The site on this RusA family crossover junction endodeoxyribonuclease from Corynebacterium posed a problem of mixed chemistry. Its strands placed hydrophobic F9 and I118 among polar S7, T66, H68 and H129, while a loop offered P121, K122 and P125, and a helix added E48, Q51 and H52. A binder had to cover the nonpolar groups without stranding the polar ones away from water or a bonding partner.

Target sequence: MTEPPISFFTEGKPAPQGSKNAYKCGNRVLLVEASKKLPAWRTAVKNEASQHIHTPQQGPISLTLTFHLPRPKTLPKKIIHMIKKPDLDKLIRSTCDALTGVAYIDDNQINQITAQKIYTPKGTPPGCHITINRTPEPTRR

Starting sequence of the 66-residue minibinder: NEIERTKAALARALREQFEAYTHYYSLVLIIRNASDEAIDRAERTHQFLYRRIRFLRKRLRRLEAQ

The two are predicted to dock like this:
Amino acid sequence: MTEPPISFFTEGKPAPQGSKNAYKCGNRVLLVEASKKLPAWRTAVKNEASQHIHTPQQGPISLTLTFHLPRPKTLPKKIIHMIKKPDLDKLIRSTCDALTGVAYIDDNQINQITAQKIYTPKGTPPGCHITINRTPEPTRR
Amino acid sequence: NEIERTKAALARALREQFEAYTHYYSLVLIIRNASDEAIDRAERTHQFLYRRIRFLRKRLRRLEAQ
């Protein structure tokens, strides 16, 4: 019996993780996350995921992530593909970190990710459509 | 009862929304020649479902708070 996937949409402005600004503080260099929207995005993902998942899963996890990013009003309608910052891989990182402790115990459980970014459909909020598939642990005999 | 009918309506709208996302993604990520009209129609479907789901969630919260 295959468990159904868990799917939900998290509203918010997806924020990249891993882009750091360097600041000199005395003899040391501090690396600080460049995106000030990162904490709010992580909180939005955790809060929405918690409504659908009550116990973190163990075992292999497959994720599908579709980021809906704001479309500028001046962008010509013919432009379909979102190929501007933020970088897709950094959006994946922030979102996977936010799901840790909620959807799964450790992000090393993720053995497959499918991800894309698009401009938000007109008249709908930005965010991320998240689908989580859980693969049953095989029974050894 | 009204709570159960609202839950059923919300579940249907969420299934329709999932299908609408899948359709929209095919138009903007996969199909090379999707027409402007097809994309516009898919966007209108998303707008409708977004509003309906928000309405049904607000209704359910109100009913369950009584």
């Amino acid at each position: 019996m295959t468990e159904p996937p868990i799917s939900f949409f998290t509203e918010g402005k997806p924020a990249p993780q891993g882009s750091k600004n360097a600041y000199k503080c005395g003899n040391r260099v501090l690396l600080v996350e460049a995106s000030k929207k990162l904490p709010a995005w992580r909180t939005a993902v955790k809060n929405e995921a918690s409504q659908h998942i009550h116990t973190p899963q163990q075992g292999p996890i497959s994720l599908t992530l579709t980021f809906h990013l704001p479309r500028p009003k001046t962008l010509p309608k013919k432009i379909i593909h979102m190929i501007k910052k933020p970088d897709l891989d950094k959006l994946i990182r922030s979102t996977c970190d936010a799901l840790t402790g909620v959807a799964y115990i450790d992000d090393n459980q993720i053995n497959q990710i499918t991800a894309q970014k698009i401009y938000t459909p007109k008249g709908t909020p930005p965010g991320c459509h998240i689908t989580i598939n859980r693969t049953p642990e095989p029974t050894r005999r | 009862n009204e709570i159960e009918r609202t839950k059923a309506a919300l579940a249907r709208a969420l299934r329709e929304q999932f299908e609408a996302y899948t359709h929209y993604y095919s138009l903007v990520l996969i199909i090379r020649n999707a027409s402007d009209e097809a994309i516009d129609r898919a966007e209108r479907t998303h707008q409708f479902l977004y509003r309906r789901i928000r309405f049904l969630r607000k209704r359910l919260r109100r009913l369950e708070a009584q």

Each candidate was built from the current lead and compared with it. All structures and changes in binding were computed, and none was measured.

## Candidate 1

The substitution was V to A at position 28, on the binder's first helix, where valine rested against target I80. The predicted effect was strongly negative, and no reliable bound structure emerged. Alanine lacks two of valine's methyl groups and was probably too short to sustain this hydrophobic contact.

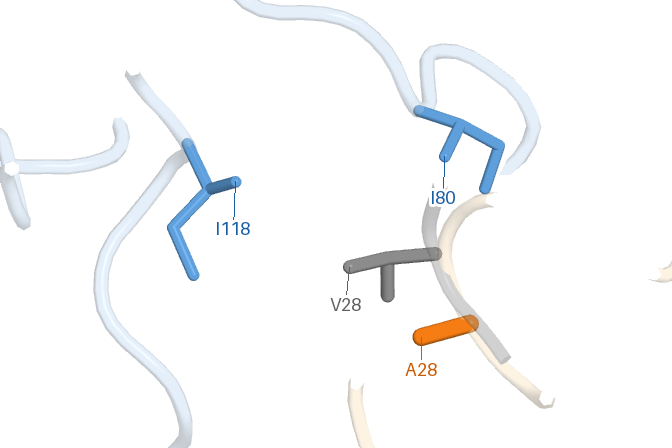
V to A at position 28, with the old side chain in gray, the new in orange, and target I80 and I118 in blue. Here and below, any dashes link polar atoms that lie close in one sampled model; some don't hold up in repeat predictions, and the text doesn't count them.

## Candidate 2

This candidate combined Y to W at position 24, H to R at position 46 and R to Y at position 54. Binder Y24 had packed against target I118 and P121, while H46 and R54, on the second helix, only grazed target T124 and E11, respectively. The set was expected to reduce affinity greatly, and the binder could not be placed with confidence. The larger tryptophan may have crowded the loop, but its effect was not isolated.

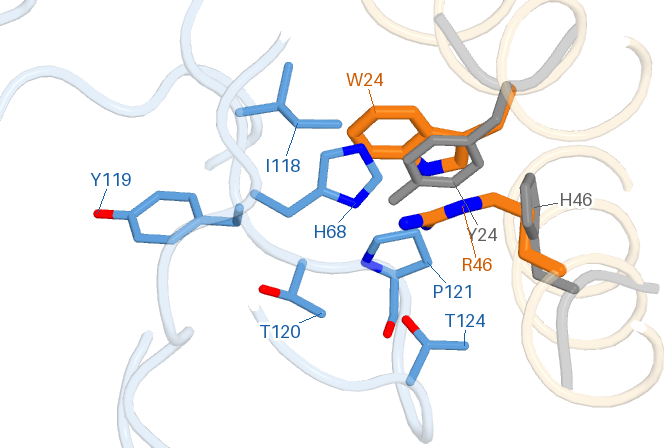
Y to W at position 24 and H to R at position 46, laid onto the lead's pose near target I118, P121 and T124.

## Candidate 3

E to K at position 43 reversed a charge on the second helix, where glutamate lay against target P121 and K122 and hydrogen-bonded to the K122 backbone. A large reduction in affinity was predicted, with no dependable pose. Lysine's side chain cannot accept a hydrogen bond, and it may also have been repelled by target K122.

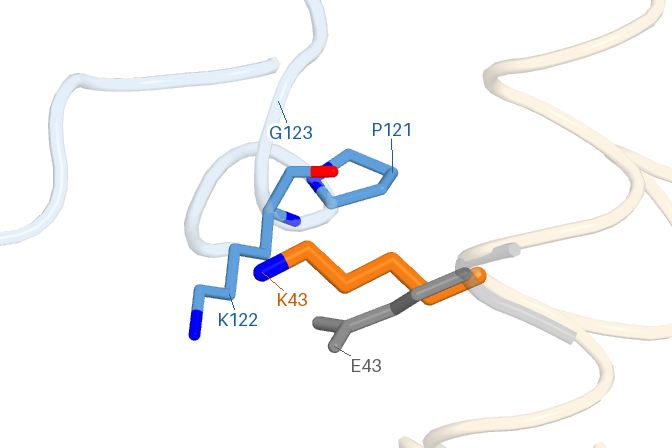
E to K at position 43, superimposed on the lead's pose beside target P121, K122 and G123.

## Candidate 4

The substitutions were F to Y at position 18, L to V at position 29, D to N at position 40 and Y to E at position 50. Binder F18 had touched target S7 and H129, L29 target Q116 and I118, and Y50 target P125, while D40 formed a salt bridge with target K77. Their joint predicted effect was strongly negative, leaving the binding mode uncertain. Lost nonpolar surface at positions 29 and 50 was one plausible cause.

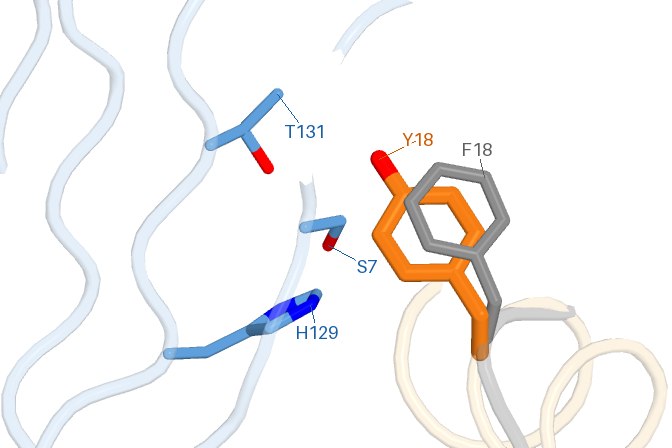
F to Y at position 18, overlaid on the lead's pose near target S7, H129 and T131.

## Candidate 5

Here F to Y at position 18 came with L to M at position 29, D to R at position 40 and Q to K at position 47. The first three sites had the contacts just described, and binder Q47 had packed against target K122 and G123, hydrogen-bonding to the K122 backbone. Affinity was expected to fall sharply, and no convincing complex was modelled. Added positive charge near target K77 and K122 may have been repulsive.

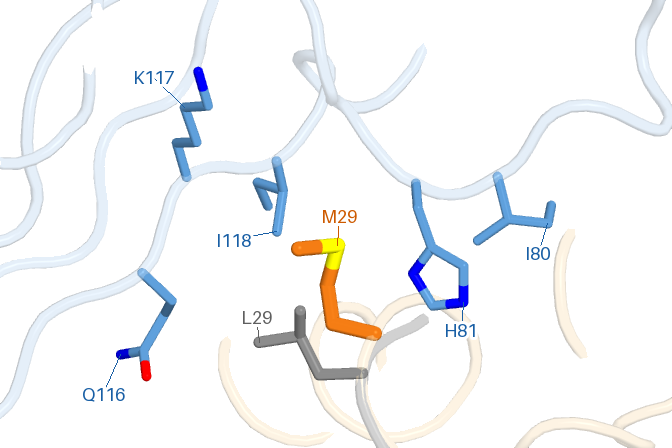
L to M at position 29, placed on the lead's pose with target I80, Q116 and I118.

## Candidate 6

Y to G at position 25 accompanied D to Q at position 36 and E to F at position 43. Binder Y25 had nestled among target T66, H68, I118 and H129, hydrogen-bonding to both histidines; D36 touched target K77, and E43 held the target loop at K122. The predicted effect was heavily negative, without a trustworthy pose. Lost hydrogen bonds and glycine's poor helix propensity could both have contributed.

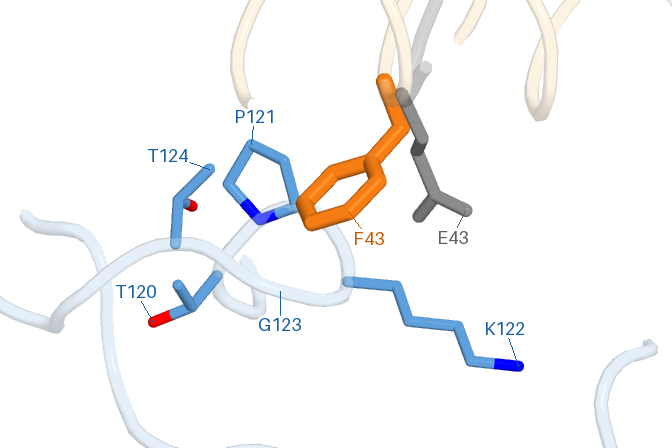
E to F at position 43, laid onto the lead's pose against target residues T120 to T124.

## Candidate 7

This candidate carried L to F at position 14, F to S at position 18, T to R at position 22 and Y to F at position 50. Binder L14 and T22 had made no steady contact, whereas F18 covered target S7 and H129 and Y50 met target P125. The combination was expected to enhance affinity, and it became the current lead.

Binder F14 now reached target H52, and F50 spread across target F9, E11, T124 and P125, while S18 and R22 only brushed the strands. Elsewhere, binder R57 gained a salt bridge with target E48 and a hydrogen bond to Q51. Binder Y24 and L29 lost contact with target I118, and Y25 lost its bond to target H129. Engaging the target helix and broadening the packing at position 50 may have outweighed those losses, although no single substitution could be credited.

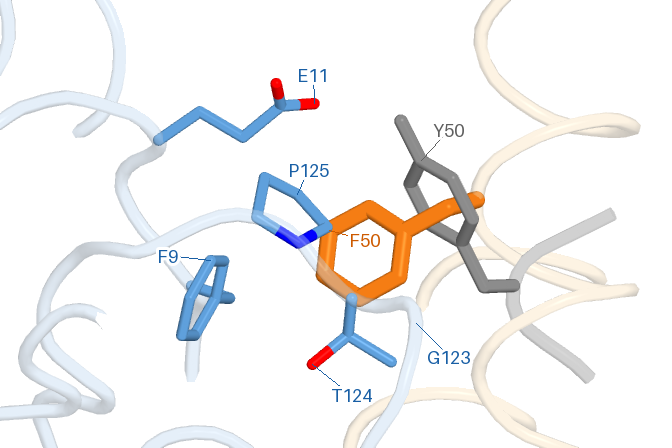
Y to F at position 50, with target F9, E11, T124 and P125.

## Candidate 8

Y to K at position 24 replaced a first-helix ring that lay against target P121. This was expected to reduce affinity severely, and the binder's placement became unreliable. Aromatic rings stack well on proline, and a flexible, charged lysine was probably a poor replacement.

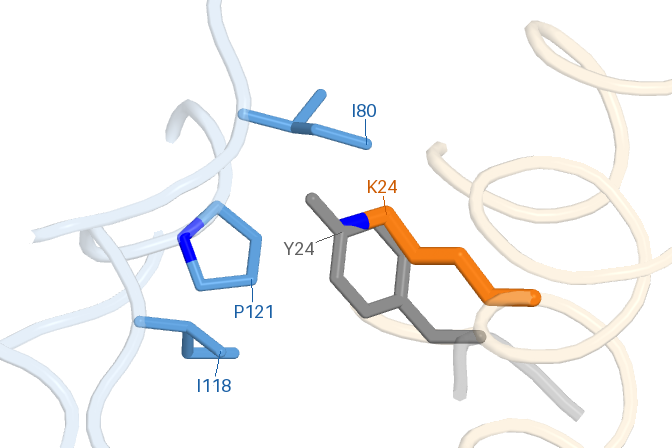
Y to K at position 24, near target I80, I118 and P121.

## Candidate 9

The substitutions were F to N at position 14, V to I at position 28, D to Q at position 40 and E to S at position 43. In that order, the old residues had engaged target H52, I80, K77 and the loop at P121 and K122. A strongly negative effect was predicted, with no well-defined complex. Possibly the ring against H52 was missed, or serine could not reach the loop backbone.

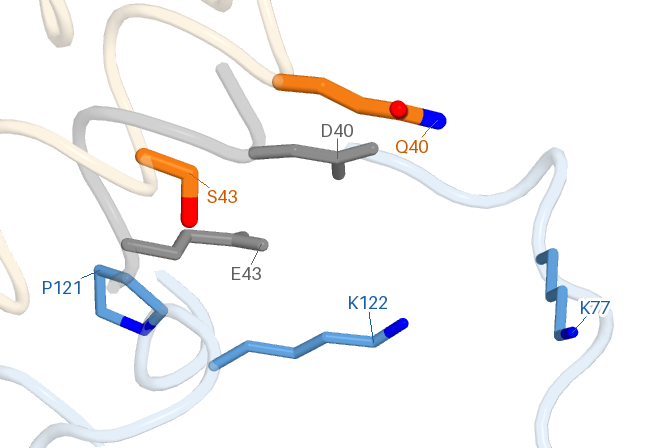
E to S at position 43 and D to Q at position 40, with target K77, P121 and K122.

## Candidate 10

Y to Q at position 21 was combined with I to G at position 39 and R to A at position 54. Binder Y21 had packed against target F9, H68 and H129, I39 skimmed target K77, and R54 now formed a salt bridge with target E11. Predicted affinity dropped steeply, and no pose was credible. The set removed a ring and a charge while putting glycine in a helix, any of which might have been costly.

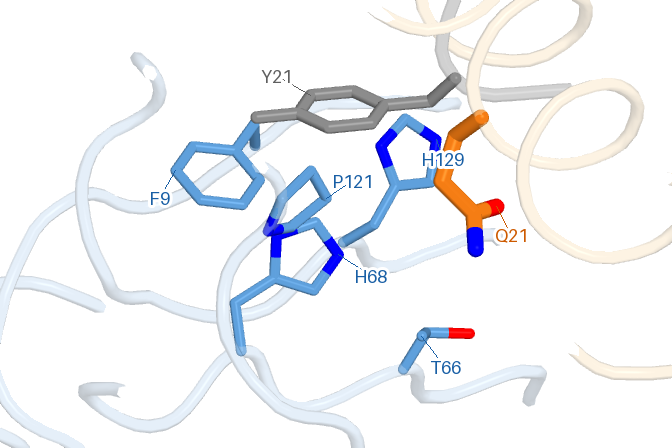
Y to Q at position 21, among target F9, H68 and H129.

## Candidate 11

This candidate joined Y to F at position 25, D to E at position 40 and R to M at position 54. Binder Y25 had hydrogen-bonded to target H68, while D40 and R54 paired with target K77 and E11. The predicted effect was strongly negative, and the bound arrangement was unresolved. Losing the tyrosine hydroxyl or the arginine's charge was a reasonable explanation, but the effects could not be separated.

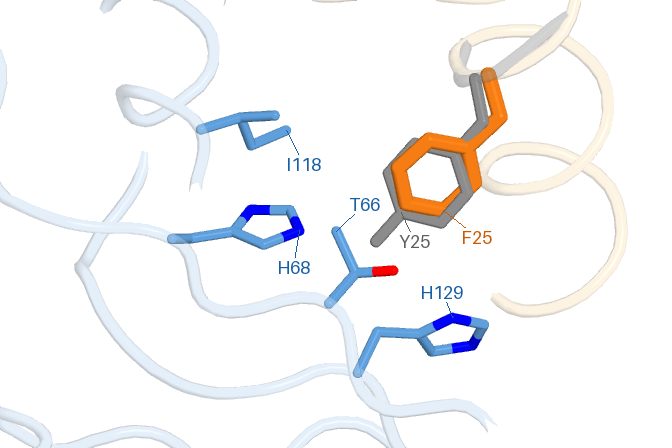
Y to F at position 25, superimposed on the lead's pose with target T66, H68, I118 and H129.

## Candidate 12

R to F at position 57 altered the second-helix residue that formed a salt bridge with target E48 and a hydrogen bond with Q51. Alone, it was expected to reduce affinity greatly, and it yielded no secure pose. Phenylalanine can make neither interaction, which suggested that this patch needed a polar, probably positive, partner.

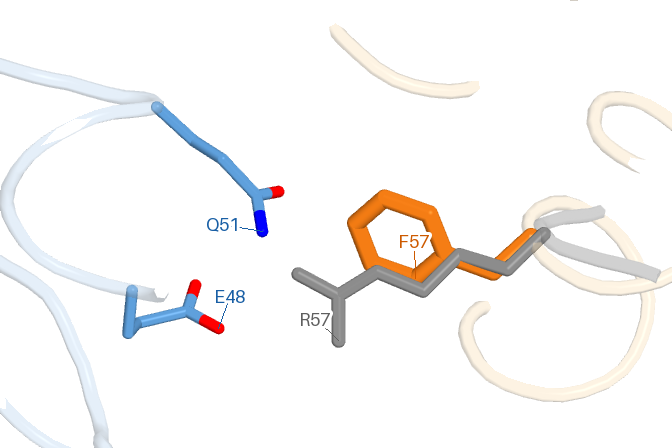
R to F at position 57, overlaid on the lead's pose opposite target E48 and Q51.

## Candidate 13

Q to Y at position 47 replaced an amide that bonded to the backbone of target K122 and touched G123. The predicted effect was negative. Tyrosine kept the G123 contact but not the hydrogen bond. Binder Y24 and L29 regained target I118, while V28 lost target I80. The rigid ring probably could not present a bonding group where glutamine had.

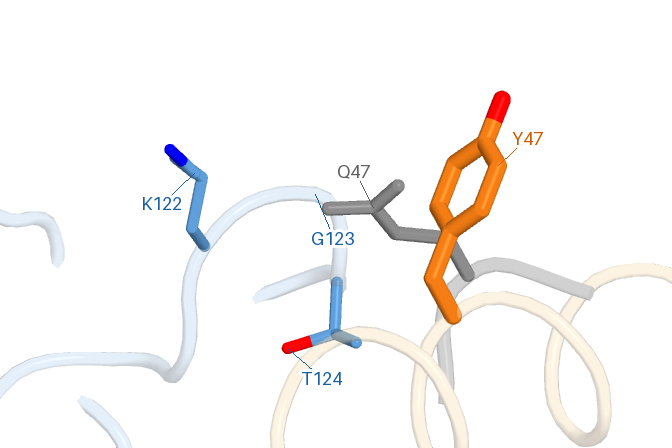
Q to Y at position 47, beside target K122, G123 and T124.

## Candidate 14

Y to L at position 21 changed the first-helix residue covering target F9, H68 and H129. The predicted effect was strongly positive, and this candidate became the current lead. Leucine retained F9 and H129 but gave up H68. Binder R22 gained a hydrogen bond to target S7, and E43 no longer packed against target P121. A compact hydrophobic side chain may have let the helix settle more favorably on the strands.

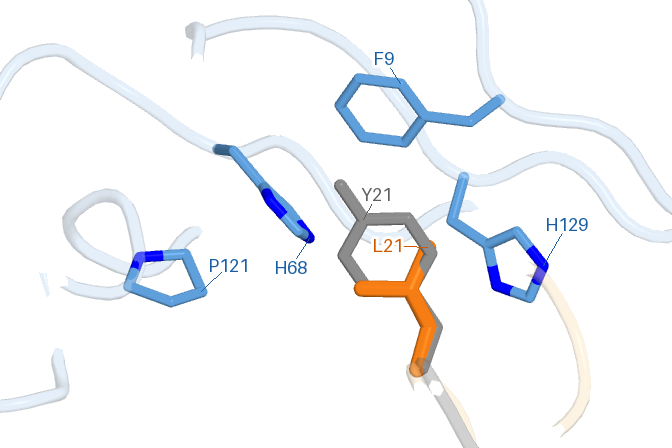
Y to L at position 21, with target F9, H68, P121 and H129.

## Candidate 15

The substitutions were N to S at position 1, A to E at position 38 and H to L at position 46. Of these binder residues, only H46 had steady contacts, with target P121 and T124. Together they were expected to enhance affinity, and all three entered the current lead.

Binder L46 kept only target P121. Binder Y24 recovered target I118, Y25 its bond to target H129, and E43 target P121. Meanwhile, binder V28 left target I80, and D40 and E43 lost salt bridges with target K77. Leucine plausibly suited the nonpolar proline, though the other substitutions could have acted indirectly.

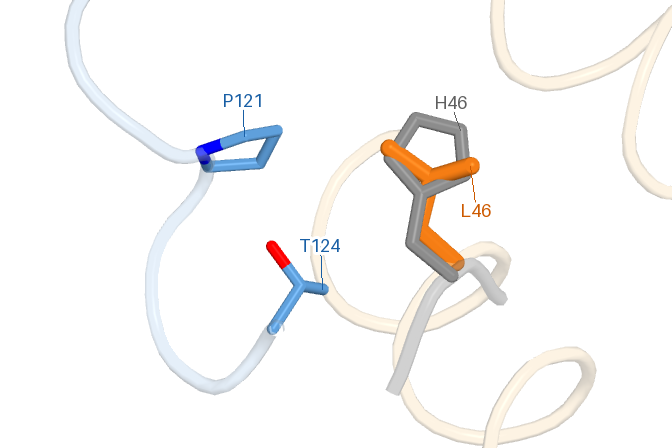
H to L at position 46, next to target P121 and T124.

## Candidate 16

L to V at position 21 shortened the side chain lying on target F9 and H129. It was expected to reduce affinity and was not retained. Valine touched only H129. Binder Y25 lost both its packing and its bond with that histidine, although R22 gained a hydrogen bond to target T131. With tyrosine also less favored than leucine, this position appeared to prefer an intermediate size that still reached target F9.

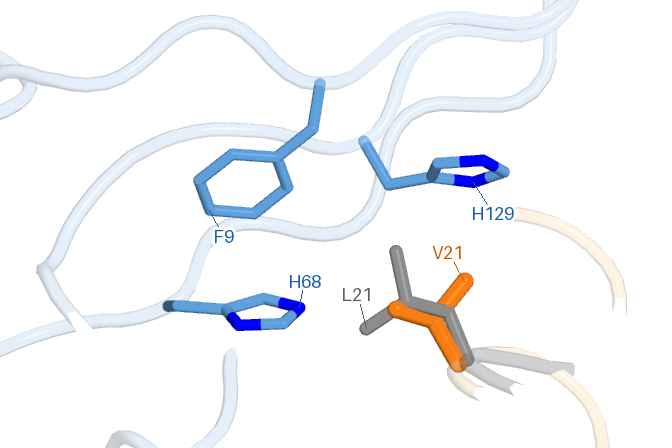
L to V at position 21, near target F9, H68 and H129.

## Preferences of the site

Candidate 15, which also carried the substitutions of candidates 7 and 14, was the best overall. Its interface was confidently modelled, and its predicted binding far exceeded that of the start.

Final sequence: SEIERTKAALARAFREQSEALRHYYSLVLIIRNASDEEIDRAERTLQFLFRRIRFLRKRLRRLEAQ

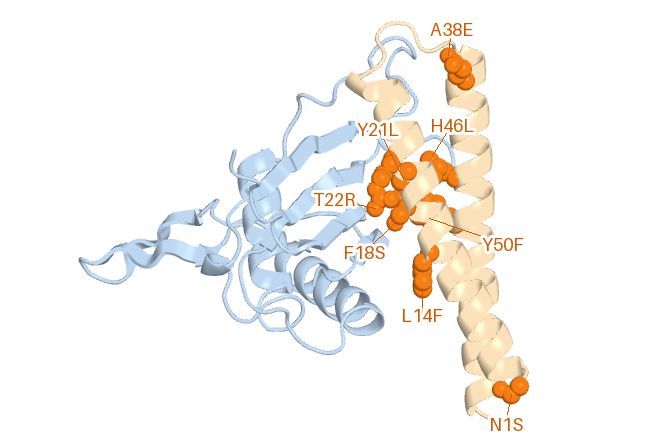
The final complex, with the target in pale blue, the binder in pale orange and side chains differing from the start as orange spheres.

On the first helix, the predictions favored a medium-sized hydrophobic residue, L21, against target F9 and H129, and a ring able to hydrogen-bond, Y25, at target H68 and H129. Aromatic Y24 and aliphatic L29 covered target I118, with Y24 also on P121. Binder F14 met target H52, and polar S18 and R22 bonded to target H129 and S7, although these three, like Y25 and L29, were never tested alone.

On the second helix, the predictions favored E43 and Q47 as hydrogen-bond partners for the target K122 backbone, nonpolar L46 and F50 against the target's loop prolines, and positively charged R57 facing target E48 and Q51. They disfavored lysine at binder positions 24 and 43, the aromatic replacements tried at 47 and 57, and valine or tyrosine at 21. Alanine at 28 was also disfavored in the starting design, even though the contact made by V28 was absent from the final model.